Reading a nanobody interface on a DUF3052 domain, one replacement at a time

The target is a DUF3052 domain-containing protein from Bacteria, and the sequence here may be one domain of it. DUF stands for domain of unknown function. The binder is a nanobody, a single antibody domain that reaches its target mainly through three loops, CDR1, CDR2 and CDR3.

Target sequence: MAGYSGTPLVKKLGIKDGFTVRFEHAPSHLSDLIGPLPAGVTEASVNCDFIHAFYKDRTLFESELGAFMDAIKRDGMIWISWPKKASKVPTDMTEDVVREVALPLGLVDVKVCAVDEVWSGLKLVIRKELR

Starting binder sequence: QVQLQESGGGLVQAGGSLRVSCAASGRTFSKSIMAWFRQAPGKEREFLAAMPKKNLAMYGDSVRGRFTISRDYAKNSVDLQLDGLRPEDTAVYYCAALVYVRSGGPSEELTYWGQGTQVTVSS

Computed backbone of the complex, before any changes:
């Protein structure tokens, strides 16, 4: 399950030296998937370079996303993850749902990435005009 | 289609306050992110503040703590309260509406601009 080929998950997610990071609702094995964090990375709830949040429930996602915009730096990123359809994990989250909720708030989608066999992720950033 | 009209600009002394207002019309007002920008002579247009939804306001670093954005849904207007003004704040202040258009293909990001209102801060 490690990234033997291609880009390691920590690089796909864009976590860099000195980042302040926040994880929300993360599966317990996420730290194993990411591996060691880059030098100087710290965790905090505000003024974050990077937030990665996991959702199975659309209503919870809708209620929390605005706070993440408030918590990231203007040039920061928000990764939203949801279960893949093939995983058969019950969810009302899809890639389209993430866009439906996020784009009206002034976020834009940048790229999609598989986190593991269960979870997909979509990278969101604040729209350029609002930085 | 969104039409925007700014008002409330003028001449004010350093340390003073001014309120600029933006009246919006068009059926996309309630779905738009309303924002304020400014442009001083010879400079790039600068983001000041935006209000993506009622309880969420965003501010540019240069104006954080001094400017306050508010939105009046009944009047279809967005205001920017300018406090602690400095000569460096002299600029044309623009209202903007940021809209996404989706029609089954890739989304488009559109920005509609007002004509601007001049704010001049004397030393």
């Amino acid at each position: 399950m490690a990234g033997y080929s291609g880009t390691p998950l920590v690089k796909k997610l864009g976590i860099k030296d000195g980042f302040t990071v926040r994880f929300e609702h993360a599966p317990s094995h996420l730290s194993d998937l990411i591996g060691p964090l880059p030098a100087g990375v710290t965790e905090a709830s505000v003024n974050c370079d990077f937030i990665h949040a996991f959702y199975k429930d659309r209503t919870l996602f809708e209620s929390e996303l605005g706070a993440f915009m408030d918590a990231i730096k203007r040039d920061g990123m928000i990764w939203i993850s949801w279960p893949k359809k093939a995983s058969k994990v019950p969810t009302d989250m899809t890639e389209d749902v993430v866009r439906e909720v996020a784009l009206p708030l002034g976020l834009v989608d940048v790229k999609v990435c598989a986190v593991d066999e269960v979870w997909s992720g979509l990278k969101l950033v604040i729209r350029k005009e609002l930085r | 289609q969104v039409q925007l009209q700014e008002s409330g600009g003028g001449l004010v002394q350093a340390g003073g306050s001014l309120r600029v207002s933006c009246a919006a019309s068009g059926r996309t007002f309630s779905k738009s992110i309303m924002a304020w920008f400014r442009q001083a002579p010879g400079k790039e247009r600068e983001f000041l503040a935006a209000m993506p939804k009622k309880n969420l306001a965003m501010y540019g670093d240069s104006v954080r703590g001094r400017f306050t954005i508010s939105r009046d849904y009944a009047k279809n207007s967005v205001d920017l309260q300018l406090d602690g003004l400095r000569p460096e704040d002299t600029a044309v202040y623009y209202c903007a509406a940021l809209v996404y258009v989706r029609s089954g293909g890739p989304s488009e990001e559109l920005t509609y601009w007002g004509q601007g209102t001049q704010v001049t801060v004397s030393s």

Both chains are numbered sequentially from their first residue, so the nanobody numbers are not those of an antibody scheme.

The site has a greasy center and charged edges. Target Leu103, Pro104 and Leu105 form a hydrophobic patch, with Val108 and Ile126 on nearby strands and Leu130 in a helix. Around them sit Arg74, Arg99 and Arg127, and the acids Glu100, Asp109 and Glu129.

In the starting model, binder Ile33 in CDR1 packs against target Leu105 and Pro104. CDR2 covers Leu105 with Pro52 and Lys53, while framework Asp61 forms a salt bridge with target Arg74. In CDR3, Leu98 packs against target Arg127 and Leu130, Tyr100 reaches Leu103 and Val108, and Glu109 pairs with Arg127.

Every structure and every binding outcome here is a computer model's estimate, not a laboratory measurement. Each trial is compared with the parent, meaning the best-ranked design so far.

1. The first trial is Ser107→Ala, in CDR3. The calculation puts it level with the parent, which stays in place. Binder Ser107 only grazes target Leu103, and alanine does the same. The replacement removes a small polar hydroxyl that has no hydrogen bond to the target in this model, which probably explains why so little changes. A nearby repulsive pairing, binder Arg102 with target Arg99, also drops out, without a visible benefit in the ranking.

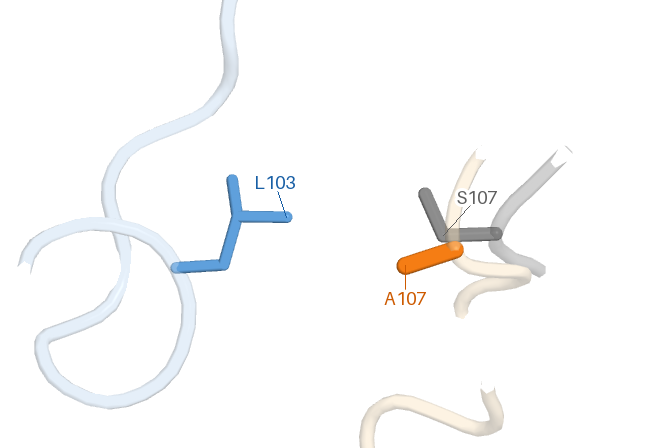
Ser107→Ala beside target Leu103, with the old side chain in gray, the new one in orange and the target residue in blue. Throughout, dashed lines are the polar contacts of just the one model drawn; the description keeps to bonds found in a majority of the models.

2. Next comes Val99→Ile, also in CDR3. It is predicted to be tolerated, with no real gain or loss, and the parent is kept. Valine has a light contact with target Arg127, and so does isoleucine. The two side chains are both hydrophobic and differ by one carbon, so a near-tie is a reasonable result for a position that touches the target only at its margin.

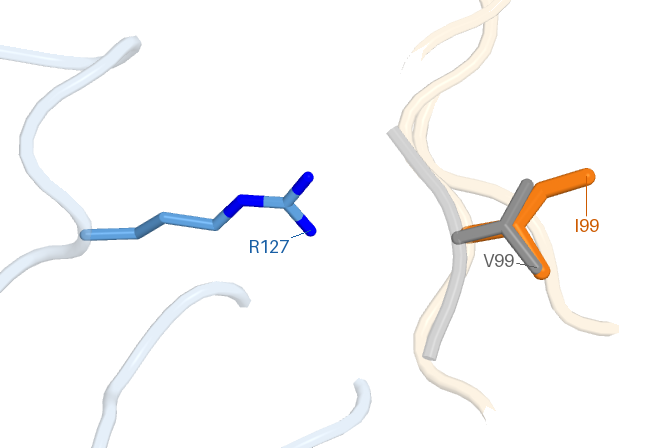
Val99→Ile beside target Arg127.

3. This trial pairs Ala35→Met, at the end of CDR1, with Tyr59→Gln, at the end of CDR2. The pair is a poorer predicted binder than the parent and is not carried forward. Before the change, Ala35 lightly meets target Leu130 and Tyr59 lightly meets target Arg74. Afterwards the model offers no reliable placement, so the new contacts cannot be read. The drop belongs to the pair, and neither replacement can be blamed alone.

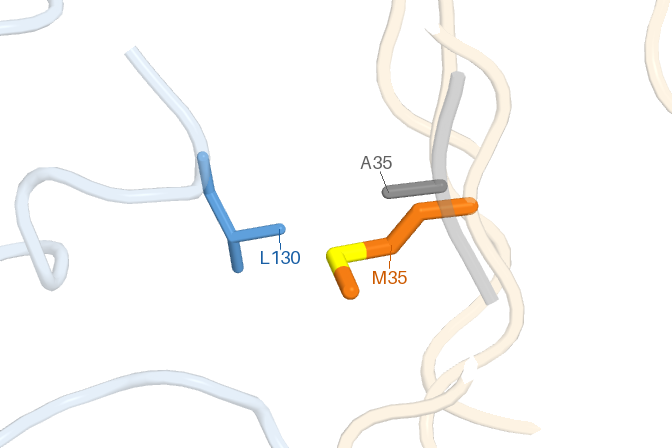
Ala35→Met beside target Leu130.

4. Here Ala35→Trp is combined with Thr111→Asp, near the end of CDR3. The calculation strongly disfavors the pair, and the parent stays. In the parent, Ala35 is a small residue at the edge of target Leu130, and the Thr111 side chain hydrogen-bonds to target Arg127. The model again gives no dependable pose for the variant. A very large ring in place of a methyl group may be hard to accommodate, but the data do not separate it from the new acid.

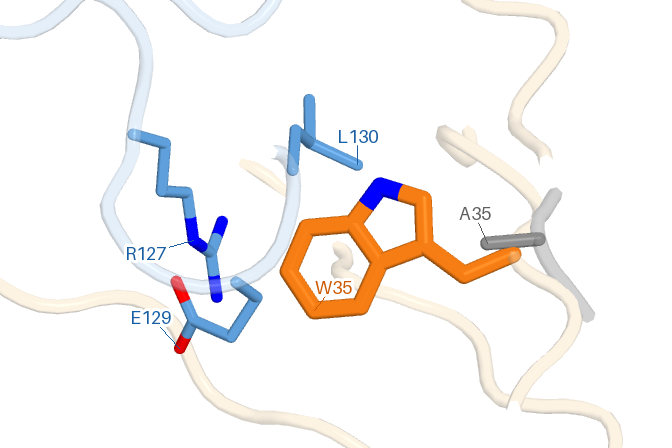
Ala35→Trp, with the variant laid onto the earlier design's pose, near target Arg127, Glu129 and Leu130.

5. Tyr59→Phe is tried by itself in CDR2. It ranks about even with the parent, which is retained. This replacement removes only the ring's hydroxyl. The tyrosine has a slight contact with target Arg74, and phenylalanine keeps it, so the hydroxyl appears to contribute little to predicted binding in this setting.

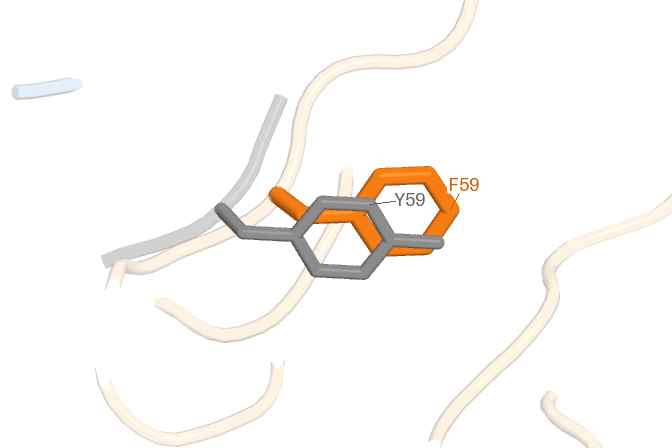
Tyr59→Phe, where no target residue is close enough to be drawn.

6. Lys53→Arg is another CDR2 replacement. The model sees no meaningful difference in binding, and the parent remains. Lysine lies against target Leu105, and arginine does too. Both are long, flexible and positively charged, so the swap keeps the character of the position. It leaves open whether a charge is useful beside a leucine.

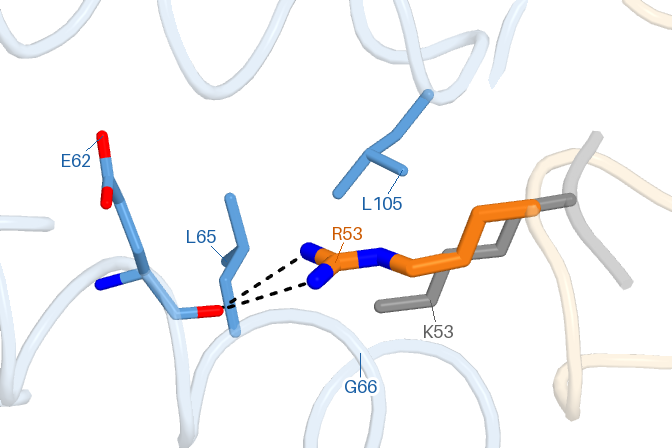
Lys53→Arg near target Glu62, Leu65, Gly66 and Leu105.

7. Lys53→Leu is now joined to Thr111→Ile. Together they make a better predicted binder, and this design becomes the new parent. Leu53 still packs against target Leu105, now with an uncharged, hydrophobic side chain. Ile111 gives up threonine's hydrogen bond to target Arg127 and keeps light contacts with Arg127 and Glu129. The backbone hydrogen bond from binder Leu110 to Arg127 also disappears, while Leu56 gains contact with target Asp70. Greasier side chains may suit this surface, but the credit cannot be divided between the two.

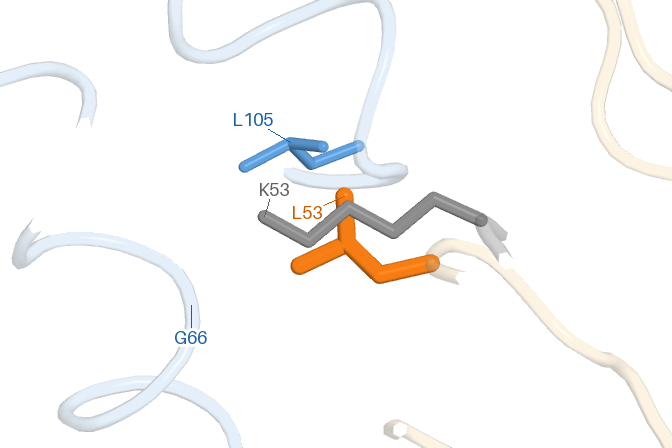
Lys53→Leu near target Gly66 and Leu105.

8. Ile33→Trp, in CDR1, is predicted to be very damaging. The parent is unchanged. Ile33 packs against target Pro104 and Leu105, at the heart of the hydrophobic patch. With tryptophan the model no longer finds a trustworthy arrangement. Both side chains are hydrophobic, so the likelier problem is size: the double ring is much bulkier than isoleucine.

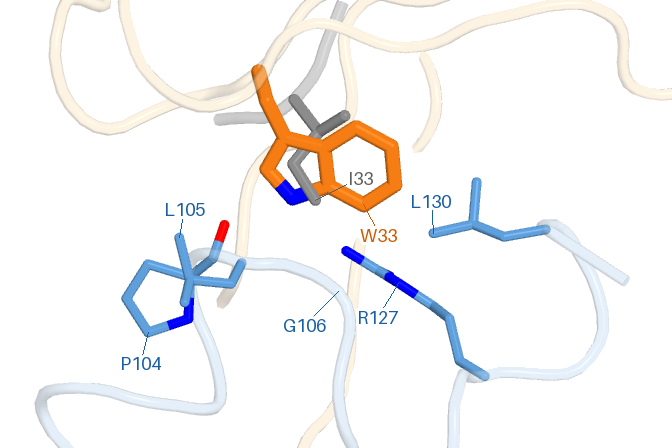
Ile33→Trp near target Pro104, Leu105, Gly106, Arg127 and Leu130.

9. Arg102→Ile replaces a charged residue in CDR3. The calculation favors it over the parent, so it is carried forward. In the parent, Arg102 has no lasting contact with the target. Ile102 packs against target Arg99, Glu100 and Leu103. Elsewhere, binder Ser107 now contacts Leu103 and hydrogen-bonds to target Asp109, and Met58 reaches Met69. A plausible reason for the gain is that a neutral, hydrophobic side chain can settle near Arg99, where another positive charge would be repelled.

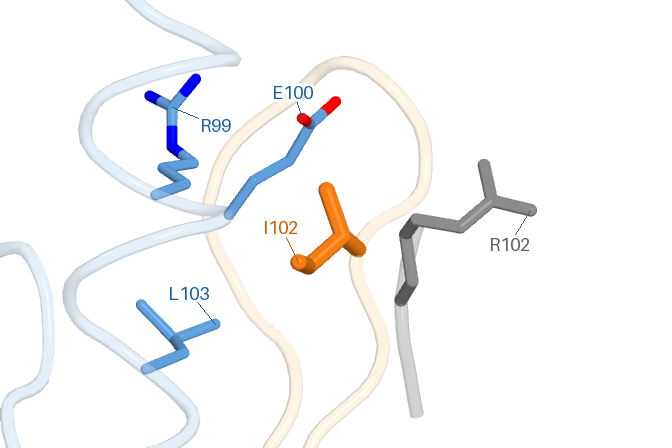
Arg102→Ile near target Arg99, Glu100 and Leu103.

10. Tyr100→Pro is made in the middle of CDR3. It ranks lower than the parent and is set aside. Tyrosine packs against target Leu103 and Pro104, and proline is modelled against the same two residues. What differs is the side chain itself, since proline is smaller and has no aromatic ring, which may weaken the packing. Other contacts move both ways: Glu109 regains its salt bridge with target Arg127, but Ile102 loses Arg99 and Val99 loses a backbone hydrogen bond to Arg127.

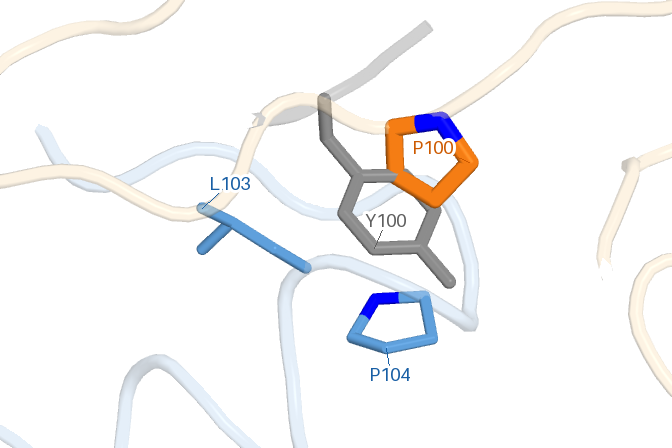
Tyr100→Pro near target Leu103 and Pro104.

11. Tyr100→Arg comes together with Gly104→Glu, also in CDR3. The pair is predicted to bind far worse, and the parent stands. Arg100 keeps contact with target Leu103 but loses Pro104, and Glu104 has no lasting contact where glycine lightly met target Asp96. Binder Ile33 also loses Pro104. Charged side chains may be a poor match for this part of the site, though the trial cannot say which of the two does more harm.

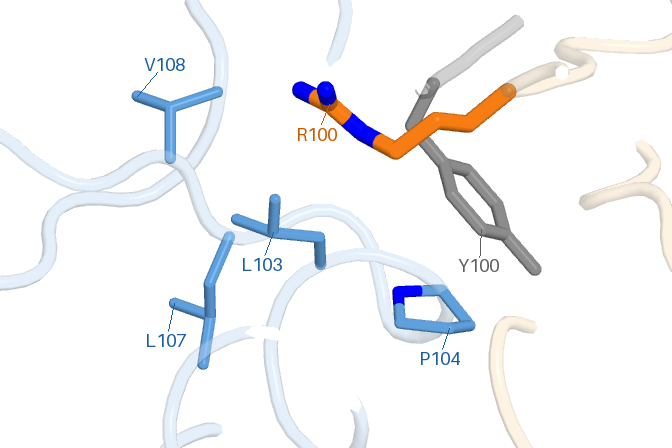
Tyr100→Arg near target Leu103, Pro104, Leu107 and Val108.

12. Leu98→Phe enlarges a hydrophobic residue at the start of CDR3. It is a poorer predicted binder, so the parent is kept. Leucine packs against target Arg127 and Leu130. Phenylalanine holds both and adds Glu129, while Glu109 recovers its salt bridge with Arg127. On contacts alone this looks acceptable, and the loss of Val99's backbone hydrogen bond to Arg127 is the only visible cost. The contacts do not really explain the lower ranking.

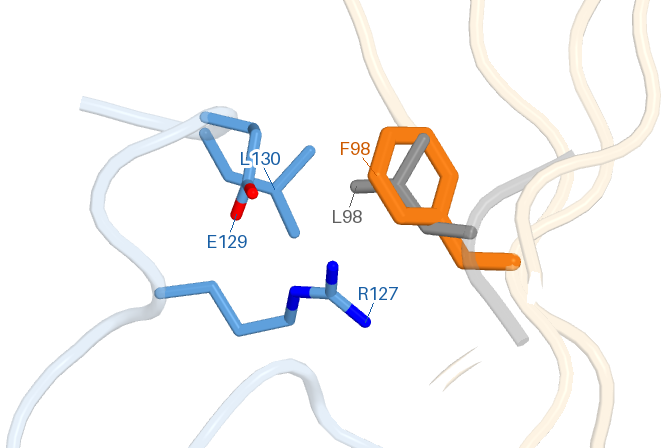
Leu98→Phe near target Arg127, Glu129 and Leu130.

13. At the same position, Leu98→Val makes the side chain smaller. The calculation disfavors it heavily, and the parent remains. The firm packing on target Arg127 and Leu130 fades to light contact, as might be expected of a shorter side chain. Binder Ser107 also loses its hydrogen bond to target Asp109, and Glu109 loses contact with Val108.

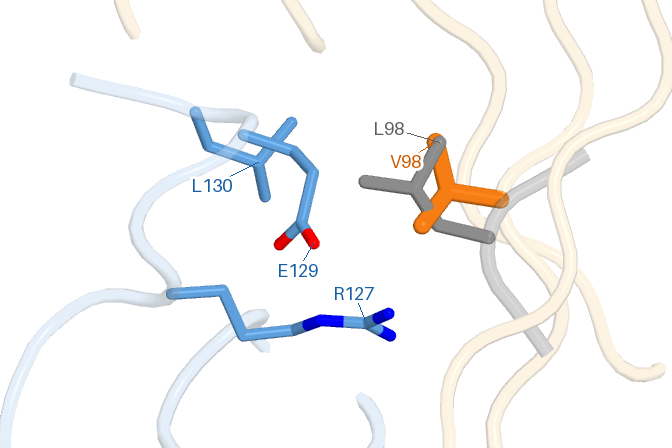
Leu98→Val near target Arg127, Glu129 and Leu130.

14. Pro52→Leu, in CDR2, ranks neither clearly higher nor clearly lower than the parent, which therefore stays. Proline and leucine both pack against target Leu105, so the hydrophobic character of the contact is preserved. The neighbors adjust: Leu53 shifts from target Leu105 to Pro104, and Met58 trades Met69 for Arg74. These exchanges bring no clear predicted advantage.

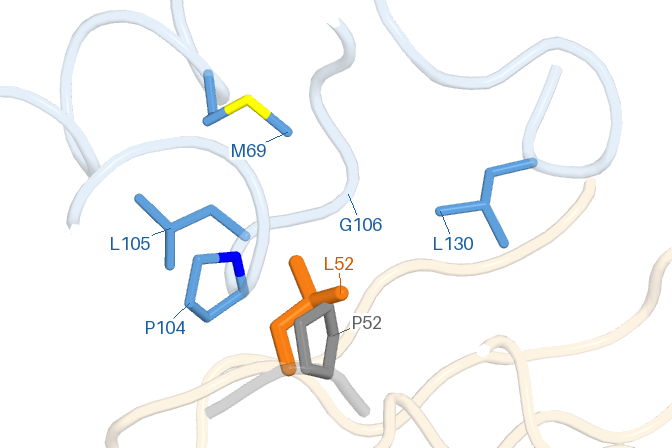
Pro52→Leu near target Met69, Pro104, Leu105, Gly106 and Leu130.

15. Lys54→Asn shortens a CDR2 side chain and removes its charge. It ranks higher than the parent and becomes the new one. Lys54 has no steady contact with the target, whereas Asn54 packs against Leu105. Leu53 moves onto target Pro104 and gains a backbone-to-backbone hydrogen bond with it. The shorter, neutral side chain may let CDR2 lie more closely on the patch. One feature looks less helpful: binder Glu109 now sits near target Asp109, another negative charge.

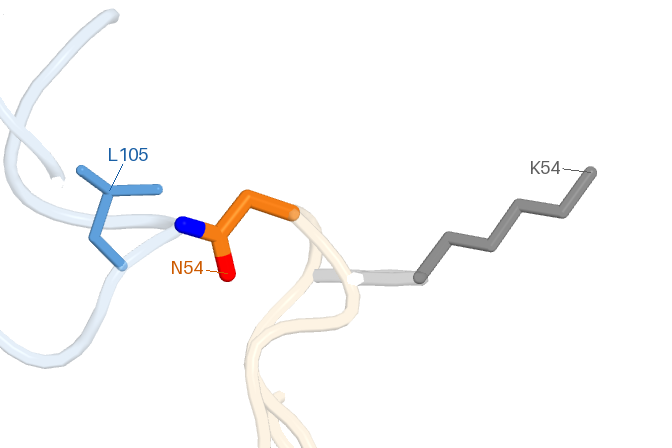
Lys54→Asn near target Leu105, with the old binder laid onto the new pose.

16. Glu109→Val removes an acid from CDR3. It is predicted to bind worse, and the parent is retained. Glu109 touches target Val108 and Arg127 but lies near Asp109. Valine ends that repulsion and still packs against Arg127, yet the ranking falls. The likely cost is the loss of a negative charge beside a positive one. Several neighbors also let go: Phe37 leaves target Glu129, Leu98 leaves Arg127, and Val99 loses its backbone hydrogen bond to Arg127.

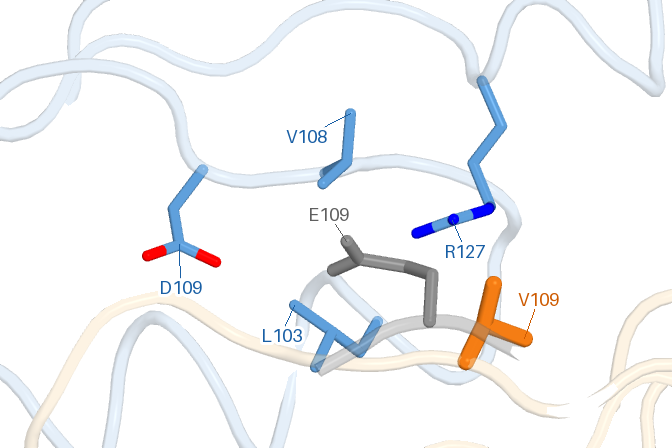
Glu109→Val near target Leu103, Val108, Asp109 and Arg127.

17. Met34→Leu, in CDR1, is tested with Tyr100→Pro. The pair is predicted to be severely damaging, and the parent is unchanged. Residue 34 has no steady target contact before or after. Pro100 keeps target Leu103 but loses Pro104, Ile102 loses Arg99, and Leu110 loses its backbone hydrogen bond to Arg127. Losing tyrosine's larger aromatic surface is a reasonable suspect, but this trial does not separate the two replacements.

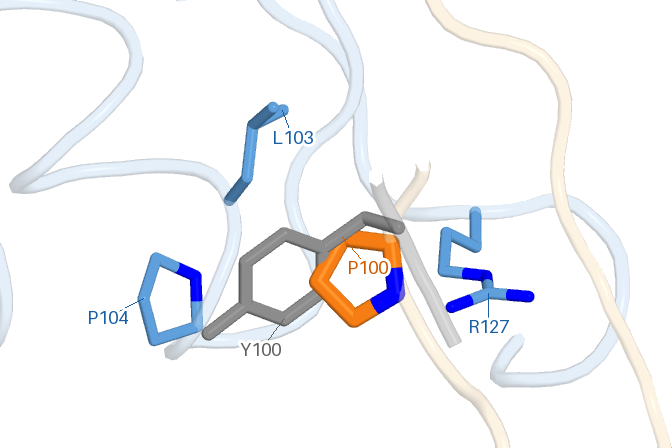
Tyr100→Pro, from the trial that also carries Met34→Leu, near target Leu103, Pro104 and Arg127.

18. Tyr100→Pro is then made alone in this same parent. It, too, is a much poorer predicted binder, and the parent holds. The proline by itself is therefore enough for a large predicted loss, whatever Met34→Leu adds. Pro100 still meets target Leu103 and Pro104, so its own contacts do not show the cost. Further away, Asp61 loses its salt bridge with target Arg74, and Ser107 loses a backbone hydrogen bond to Asp109.

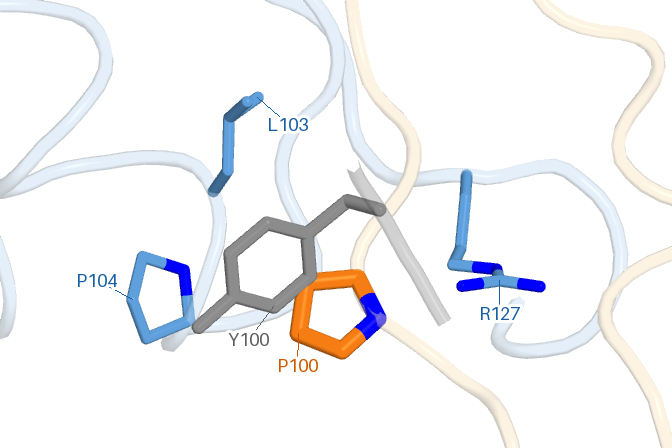
Tyr100→Pro as a single replacement near target Leu103, Pro104 and Arg127.

The overall best is the design from trial 15. It carries Lys53→Leu, Lys54→Asn, Arg102→Ile and Thr111→Ile, and is predicted to bind far better than the starting nanobody.

Final binder sequence: QVQLQESGGGLVQAGGSLRVSCAASGRTFSKSIMAWFRQAPGKEREFLAAMPLNNLAMYGDSVRGRFTISRDYAKNSVDLQLDGLRPEDTAVYYCAALVYVISGGPSEELIYWGQGTQVTVSS

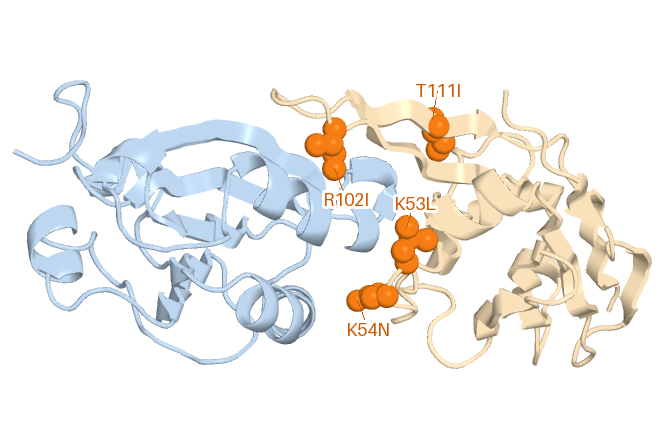
The whole final complex, with the target in pale blue, the binder in pale orange, and the side chains at 53, 54, 102 and 111 that differ from the start as orange spheres.

What does this target want from a binder? The predictions favor a hydrophobic center that fits closely. Leu103, Pro104 and Leu105 are met by binder Ile33, Pro52, Leu53, Asn54, Tyr100 and Ile102. At 33, isoleucine is preferred to tryptophan. At 52, proline and leucine do about equally well. At 100, the calculation favors keeping tyrosine: proline is disfavored each time it appears, and arginine fares badly in a pair.

Leu98 is sensitive to size. Phenylalanine ranks lower and valine much lower, so leucine is the best of the three against target Arg127 and Leu130.

Charge needs a purpose. Near target Arg99, isoleucine at 102 is favored over arginine. At 54, short and neutral asparagine is favored over lysine. At 109, glutamate is favored over valine, which fits a role beside Arg127 despite the nearby Asp109. Binder Asp61 pairs with target Arg74 in the final model, but no trial replaces it.

Some lessons stay open. Leucine at 53 and isoleucine at 111 arrive together, so their shares of the gain are unknown. Larger residues at 35 appear only in disfavored pairs, which is a reason for caution rather than proof. Ser107→Ala is tolerated at the start, before Ser107 gains its hydrogen bond to Asp109, and it is not retested afterwards.

For a next design, the predictions favor keeping Ile33, Leu98, Tyr100, Ile102 and Glu109, keeping CDR2 neutral where it meets Leu105, and avoiding oversized side chains at the center. Whether any of these nanobodies binds in reality remains to be tested.